Researcher: A serine on one of the target's helices meets the starting nanobody through both backbone and side-chain hydrogen bonds. The target is a bacterial DUF4325 domain-containing protein, and each chain is numbered sequentially, with no antibody numbering scheme.

Target sequence: MNRINIATDFSRTPGARFVDDGPFSGEEFRLSILVPLFRDENDNSKIVIDLDGCAGFPTSFLEEAFGGIARDYGAKRCLDRFIFKSSEDPLLVEEITQYIKDAR

Starting nanobody: QVQLVESGGGLVQPGRSLRLSCAASGYTVSEYAIAWYRQAPGKQRELVASIFTFGRTNYADSVKGRFTISRDNGKNTVYLQMNSLKPEDTAVYYCNVIGREYWGQGTQVTVSS

Predicted structure:
């Protein structure tokens, strides 16, 4: 089982959408951390995503990271693999799930 | 299977330097976000430094300015250069792919006054 706490493993202050927009972007998180976990198409193990501890999440960060990975590897696979933990802001789970479902 | 093997630890005096190595086999280090972690007795494991696939590095506040993470793609190895070592840096140091819950044996670093 893979486990990622964004605040401690990436940044307490996630940034904008693209690498070119600044540090700790949604694109950087997607390509550096999420893609390697999805690269093996036969790996369907669960991925725990802990959202607690960050100062907040730009909507563009979340959509690029999670909508982006779903566009590349499929929404169903992402929904089957991700386990979101967000006790500080439970509504983030619904928001992120919607970005995954809307990825086209 | 992916393996990461830590080496380079030892006993050193405060103010001295060590370089740790994280040799990878079974995959290419430039394709993963790799981090060094440490765990002192009785404490939780903490992230010390990370290097992302785009080359960006990040450091814990306690080591910023003293430690440098780097990657040598030709040797498929990630390094942690630790300068100005303090007794508080004493720990077992581990390298790992960010998000992976399997841990190696680590390498002991002891900074003794």
């Amino acid at each position: 089982m893979n486990r990622i706490n964004i605040a401690t493993d990436f940044s307490r202050t996630p940034g904008a959408r693209f690498v070119d927009d600044g540090p700790f972007s949604g694109e950087e998180f997607r390509l550096s951390i999420l893609v390697p976990l999805f690269r093996d198409e036969n790996d369907n193990s669960k991925i725990v995503i802990d959202l607690d501890g960050c100062a907040g999440f730009p909507t563009s960060f979340l959509e690029e990271a999670f909508g982006g990975i779903a566009r590349d590897y499929g929404a169903k696979r992402c929904l089957d693999r991700f386990i979101f933990k967000s006790s500080e802001d439970p509504l983030l789970v619904e928001e992120i799930t919607q970005y995954i479902k809307d990825a086209r | 299977q992916v393996q990461l093997v830590e080496s380079g630890g030892g006993l050193v005096q405060p103010g001295r330097s060590l370089r740790l190595s994280c040799a990878a086999s079974g995959y290419t280090v430039s394709e993963y976000a790799i981090a060094w972690y440490r765990q002192a007795p009785g404490k939780q494991r903490e992230l010390v430094a990370s290097i992302f696939t785009f080359g960006r590095t990040n450091y814990a506040d306690s080591v910023k300015g003293r430690f440098t993470i780097s990657r040598d793609n030709g040797k498929n190895t990630v390094y942690l250069q630790m300068n100005s070592l303090k007794p508080e840096d004493t720990a077992v140091y581990y390298c790992n792919v960010i998000g992976r819950e399997y841990w190696g044996q680590g390498t002991q670093v002891t900074v003794s006054s």

How do they fit together?

Modeller: The structures are predictions, and every effect on binding is a computational judgement of the modelled interface, not a measurement. That serine is the target's Ser32, held by the binder's Ala33 in CDR1 and Phe52 and Thr53 in CDR2. Further along CDR2, Phe54 and Arg56 cover the area around the target's Glu28, while CDR3 reaches the target's N-terminus. Each mutant is compared with the working design, the best so far.

Researcher: What does changing the binder's Ala33 to Lys do?

Modeller: The modelled interface deteriorates sharply. Ala33 rests against the target's Ser32, and their backbones share a hydrogen bond. With lysine there is no reliable pose to inspect, but so close an approach probably leaves little room for a long, charged side chain.

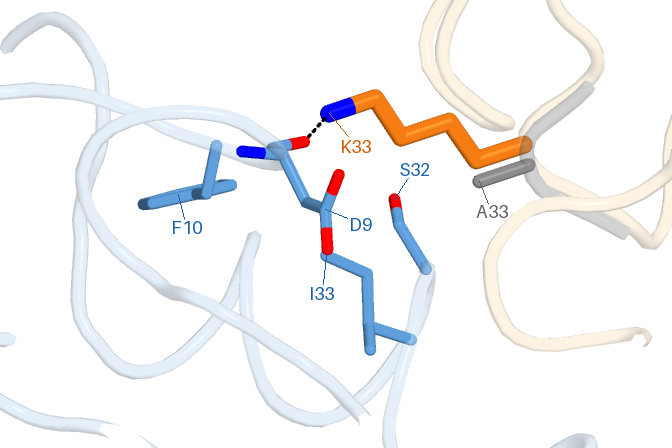
Ala33 to Lys beside Ser32 and Ile33, with the old side chain gray, the new one orange and the target's residues blue. Dashes in these pictures mark polar contacts in a single prediction; the description keeps to bonds found in a majority of the models.

Researcher: What about Tyr32 to Lys together with Ala33 to Asn, both in CDR1?

Modeller: The modelled interface deteriorates. Tyr32 normally lies against the target's Pro36, next to the contact Ala33 makes with Ser32, and the mutant cannot be placed with confidence. Losing the ring or enlarging position 33 could each be responsible.

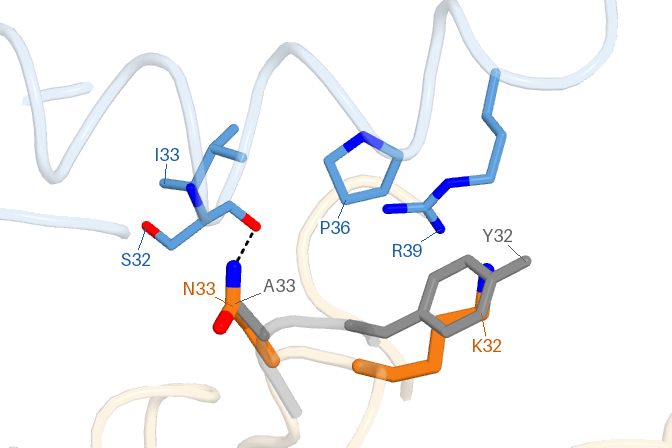
Tyr32 to Lys and Ala33 to Asn, near the target's Ser32, Pro36 and Arg39.

Researcher: And Gly99 to Trp in the binder's CDR3?

Modeller: This makes the modelled interface deteriorate. Gly99 pairs backbone to backbone with Arg3, on a target strand. The mutant's pose is uncertain, though a bulky indole could plausibly keep those backbones apart.

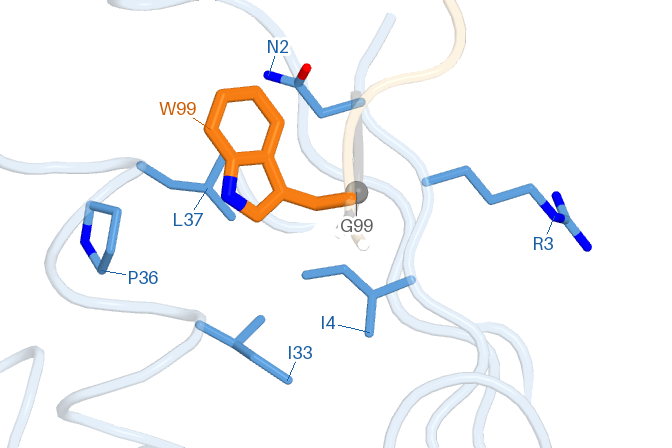
Gly99 to Trp near the target's Asn2, Arg3 and Ile4.

Researcher: How does the binder fare with Thr53 to Gln plus Asn58 to Met?

Modeller: Its modelled interface deteriorates. Thr53 hydrogen-bonds to the target's Ser32 through backbone and side chain, whereas Asn58 only grazes Phe10 and Phe24. No dependable pose emerges. Glutamine may be too long for the threonine's place, but the two mutations cannot be separated.

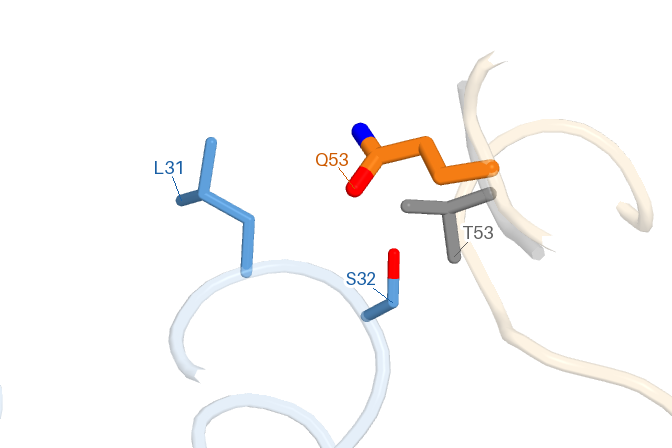
Thr53 to Gln beside the target's Leu31 and Ser32.

Researcher: Suppose the binder's Ala33 goes to Phe.

Modeller: The modelled interface deteriorates severely. Alanine's close fit with the target's Ser32 gives way to no settled arrangement. Since an uncharged ring fares as badly as lysine, size looks like the common problem.

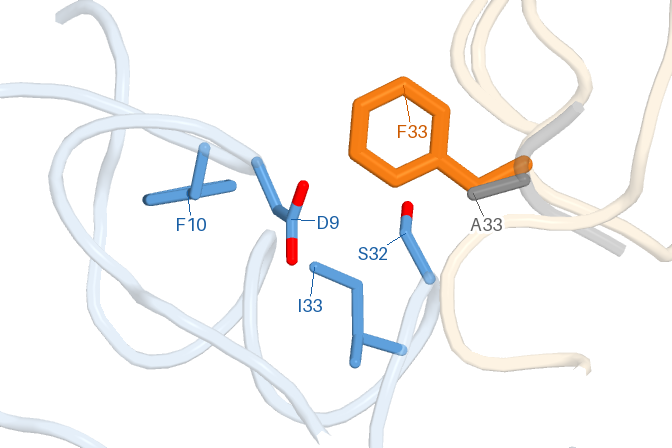
Ala33 to Phe among the target's Asp9, Phe10, Ser32 and Ile33.

Researcher: What happens with Thr53 to Val in CDR2?

Modeller: The modelled interface improves, and this becomes the working design. Valine keeps threonine's branched shape but has a methyl in place of the hydroxyl. The side-chain hydrogen bond to the target's Ser32 goes, while the backbone bond and the close contact stay. The binder's Phe54 also loses touch with Glu28. Those changes do not explain a gain, though a partly buried hydroxyl may cost more in lost hydration than its bond repays.

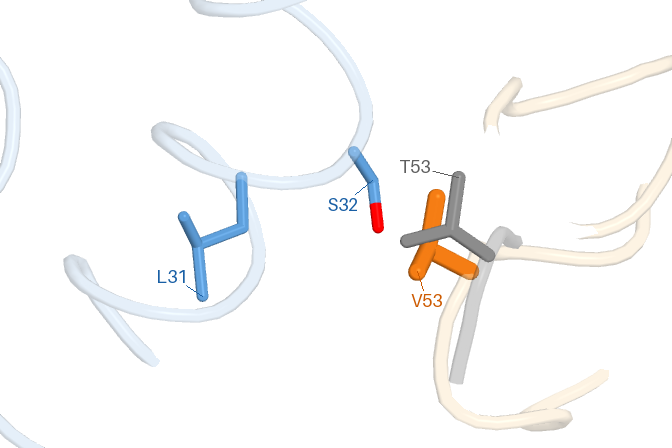
Thr53 to Val next to the target's Leu31 and Ser32.

Researcher: With Val53 in place, what does Phe52 to Lys do?

Modeller: There is a large deterioration in the modelled interface. The binder's Phe52 nestles against the target's Phe10 and Ser32, and the lysine mutant has no trustworthy pose. Presumably a flexible, charged chain is a poor substitute for a ring on this partly hydrophobic surface.

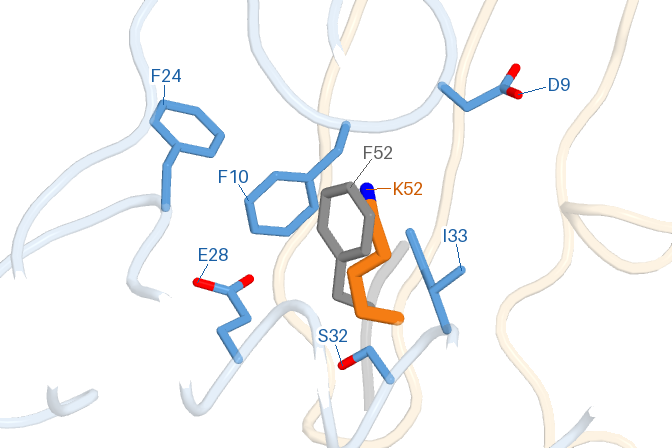
Phe52 to Lys near the target's Phe10, Phe24 and Ser32.

Researcher: Take Ala33 to Tyr combined with Arg56 to Gly.

Modeller: The modelled interface deteriorates greatly. The binder's Arg56 lies along the target's Pro23 and Phe24 and forms a salt bridge with Glu28, none of which glycine's missing side chain can do. Tyrosine meanwhile adds bulk beside the target's Ser32. The pose is unresolved, and because a ring at 33 is already damaging alone, this says little about Arg56 itself.

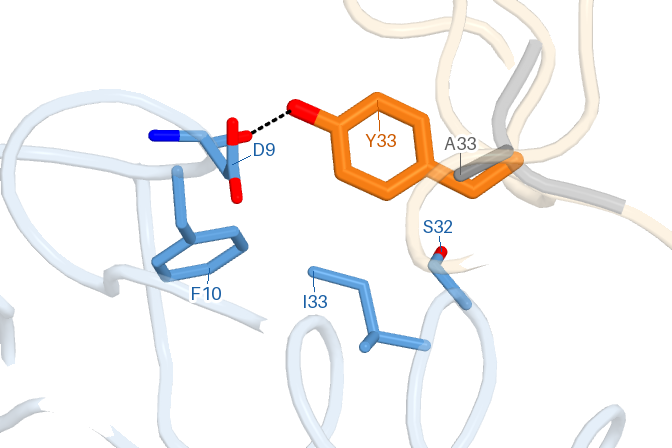
Ala33 to Tyr, with the target's Phe10, Ser32 and Ile33.

Researcher: What about Tyr32 to Asp with Ile98 to Leu?

Modeller: The modelled interface deteriorates steeply. In the working design, Tyr32 touches the target's Pro36 and hydrogen-bonds to Arg39, while Ile98 in CDR3 sits against Asp9 and Ile33. The mutant finds no convincing placement. Aspartate offers proline little nonpolar surface and leucine branches differently from isoleucine, so either might contribute.

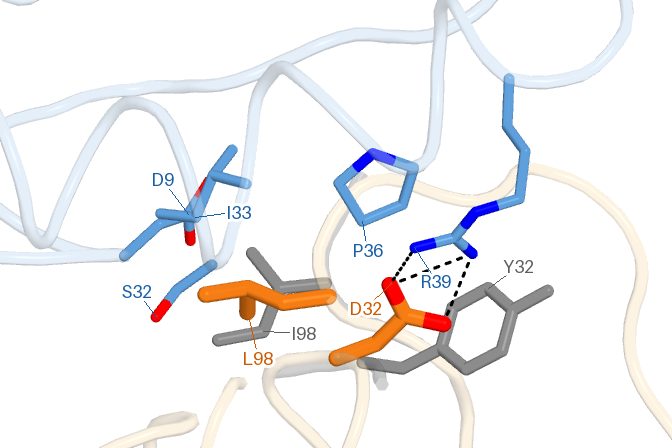
Tyr32 to Asp and Ile98 to Leu, near the target's Asp9, Ile33, Pro36 and Arg39.

Researcher: And the binder's Tyr32 to Leu, by itself?

Modeller: The modelled interface is essentially unchanged, so the working design keeps tyrosine. Leucine still covers the target's Pro36 but cannot hydrogen-bond to Arg39. That suggests nonpolar contact with the proline matters more than the hydroxyl does.

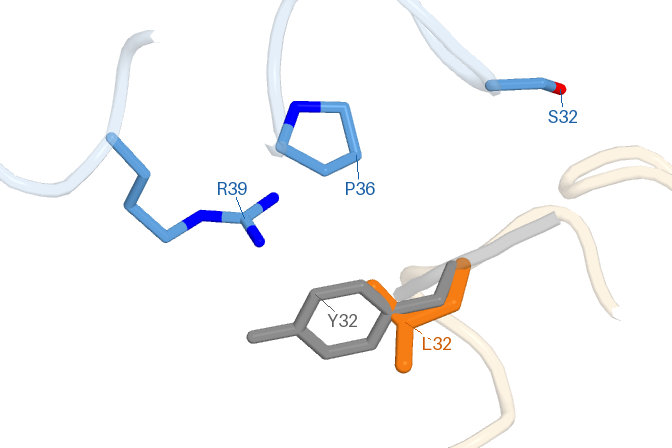
Tyr32 to Leu beside the target's Pro36 and Arg39.

Researcher: How about Glu31 to Asp in CDR1, along with Gly99 to Lys?

Modeller: A marked deterioration of the modelled interface follows. In the working design, Glu31 only brushes the target's Pro36 and Arg39, and Gly99 is just within reach of Asn2, Arg3 and Ile4. The mutant's position is unclear. Lysine might crowd that strand, as tryptophan may, but the shorter acid could share the blame.

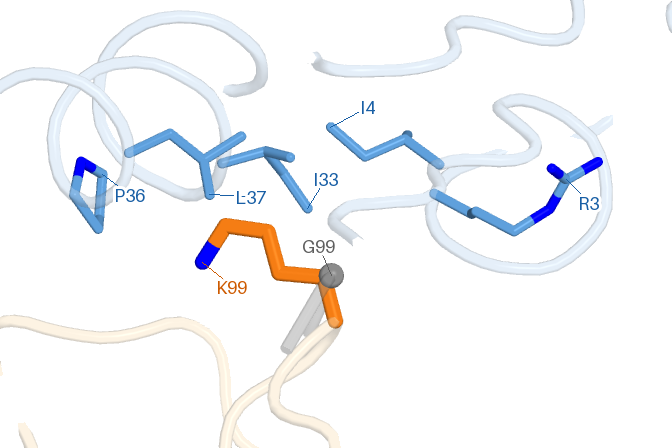
Gly99 to Lys near the target's Arg3, Ile4 and Leu37.

Researcher: What does Phe52 to Leu do to the binder?

Modeller: Its modelled interface deteriorates, though less than with lysine. Leucine preserves the contacts with the target's Phe10 and Ser32 and even adds Glu28, so the contacts alone do not account for the loss. A broad, flat ring probably fills this space better.

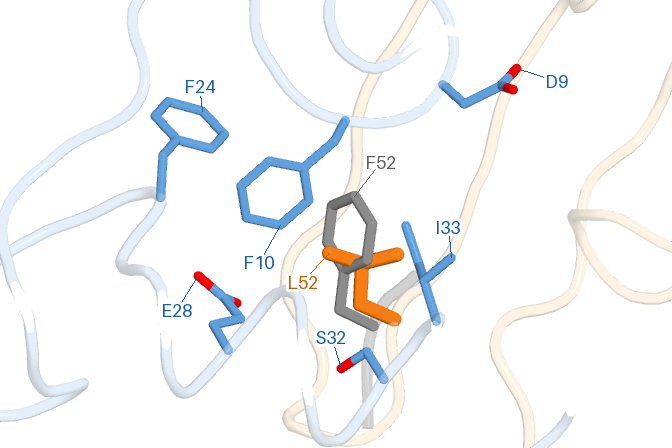
Phe52 to Leu among the target's Phe10, Glu28 and Ser32.

Researcher: And Glu101 to Asp in CDR3?

Modeller: The modelled interface improves, and Asp101 joins Val53 in the working design. Glutamate simply leans on the target's Met1 and Asn2. Aspartate still touches Met1, hydrogen-bonds to its backbone, and uses its own backbone to bond with Asn2. The binder's Phe54 also regains Glu28. The shorter acid seems to sit well against the N-terminus in this design.

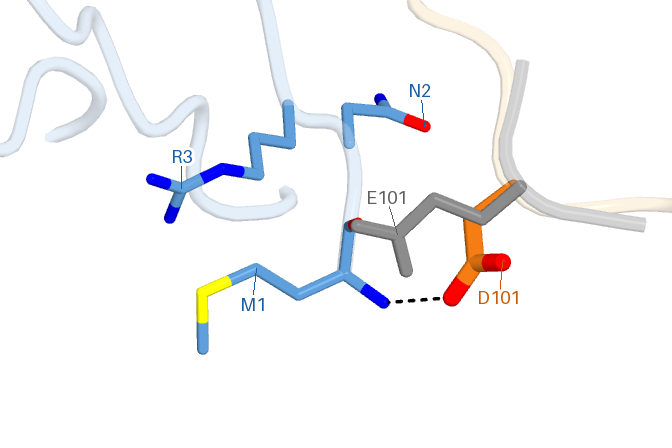
Glu101 to Asp by the target's Met1, Asn2 and Arg3.

Researcher: What comes of Ala33 to Gly together with Asn58 to Ile?

Modeller: The modelled interface improves greatly, and both mutations are carried forward. Gly33 gives up alanine's side-chain contact but keeps the backbone bond with the target's Ser32. Asn58, which in the working design bonds to the backbone of Phe10, gives way to an isoleucine resting on Phe24.

Elsewhere, the binder's Glu31 gains a backbone hydrogen bond to Arg39, Tyr32 settles against that arginine, and Phe52 reaches Phe24. Removing the methyl may let the loops seat more closely, and isoleucine suits an aromatic neighbour, but this mutant cannot apportion the credit.

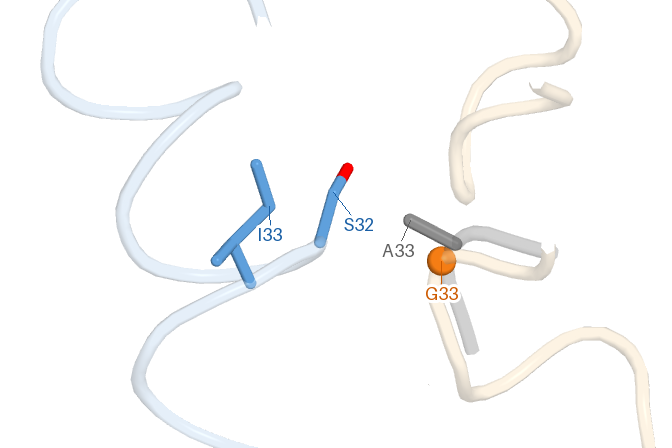
Ala33 to Gly beside the target's Ser32 and Ile33.

Researcher: From there, what about the binder's Tyr32 to Glu?

Modeller: The modelled interface deteriorates heavily. Tyrosine lies against the target's Pro36 and Arg39; glutamate still touches Pro36 and forms a salt bridge with Arg39. Attractive as that looks, an exposed ion pair competes with water and apparently cannot replace the nonpolar cover that tyrosine or leucine supplies.

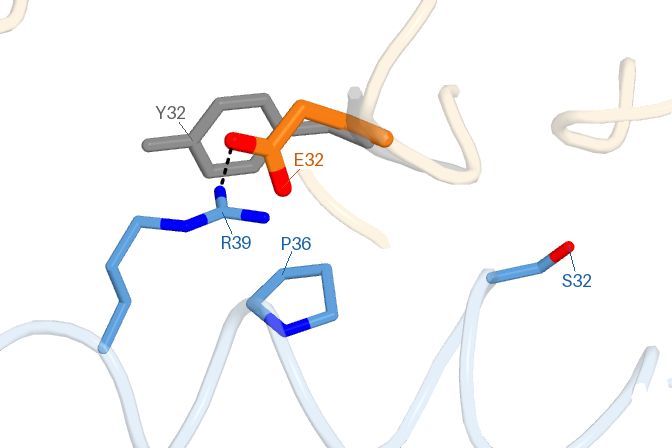
Tyr32 to Glu next to the target's Pro36 and Arg39.

Researcher: What happens with Thr28 to Pro and Ile58 to Ser?

Modeller: The modelled interface holds about level, and neither mutation is kept. The binder's position 28 has no persistent target contact as either residue. Ser58 loses isoleucine's contact with Phe24, and the binder's Tyr27 takes over from Tyr32 against Arg39. Ile58 therefore looks dispensable, which hints that Gly33 drives the earlier gain, although Pro28 could be masking a loss.

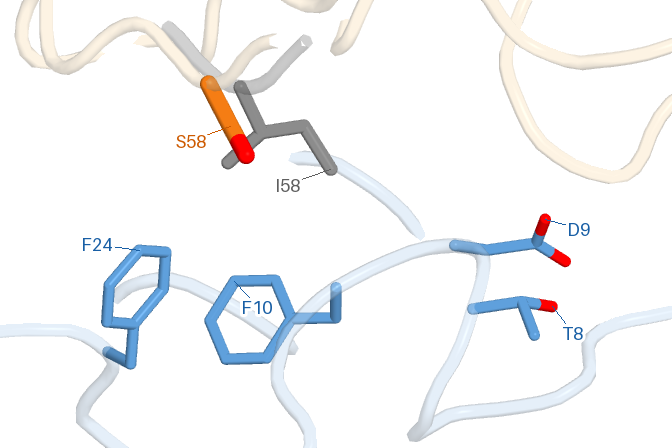
Ile58 to Ser near the target's Asp9, Phe10 and Phe24.

Researcher: And taking the binder's Asp101 back to Glu?

Modeller: The modelled interface stays much the same, so Asp101 remains. Here glutamate touches the target's Met1 and Asn2, hydrogen-bonds to both their backbones, and retains the bond from its own backbone to Asn2. With Gly33 and Ile58 present, either acid can engage the N-terminus, so aspartate's earlier advantage seems to depend on context.

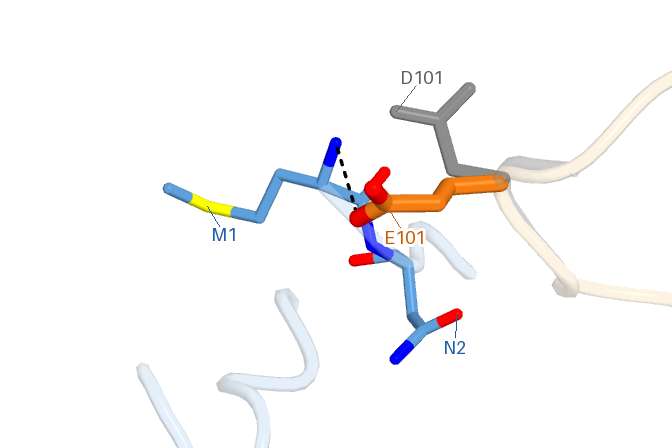
Asp101 to Glu beside the target's Met1 and Asn2.

Researcher: Which design comes out best overall?

Modeller: The one carrying Ala33 to Gly, Thr53 to Val, Asn58 to Ile and Glu101 to Asp. Its modelled interface is confidently placed and far better than the starting one.

Final nanobody: QVQLVESGGGLVQPGRSLRLSCAASGYTVSEYGIAWYRQAPGKQRELVASIFVFGRTIYADSVKGRFTISRDNGKNTVYLQMNSLKPEDTAVYYCNVIGRDYWGQGTQVTVSS

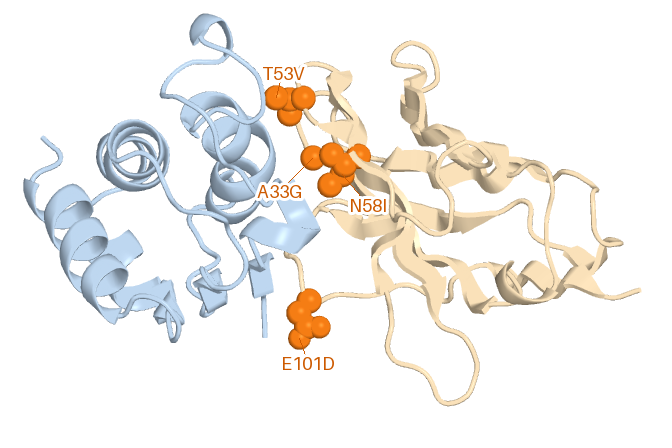
The whole final complex, with the target pale blue, the binder pale orange and the side chains that differ from the start as orange spheres.

Researcher: So what does this target want from a binder?

Modeller: The predictions favor a close backbone approach to the target's Ser32, with a tiny residue at binder position 33, glycine in the best design. Around it they favor an aromatic ring at 52, against Phe10 and Phe24, and a compact, nonpolar valine at 53. Position 32 does best with a side chain that covers Pro36, such as tyrosine or leucine. At the target's N-terminus, the predictions favor glycine at 99, pairing with Arg3, and accept either acid at 101. Position 58 appears more forgiving.

The binder's Phe54 against Val19 and Leu31, Arg56 bridging to Glu28, and Ile98 against Asp9 and Ile33 also carry the modelled interface, though none is varied alone. The predictions argue against bulk at 33 or 99, against leucine or lysine at 52, and against trading the nonpolar surface at 32 for a charge, even when it makes a salt bridge.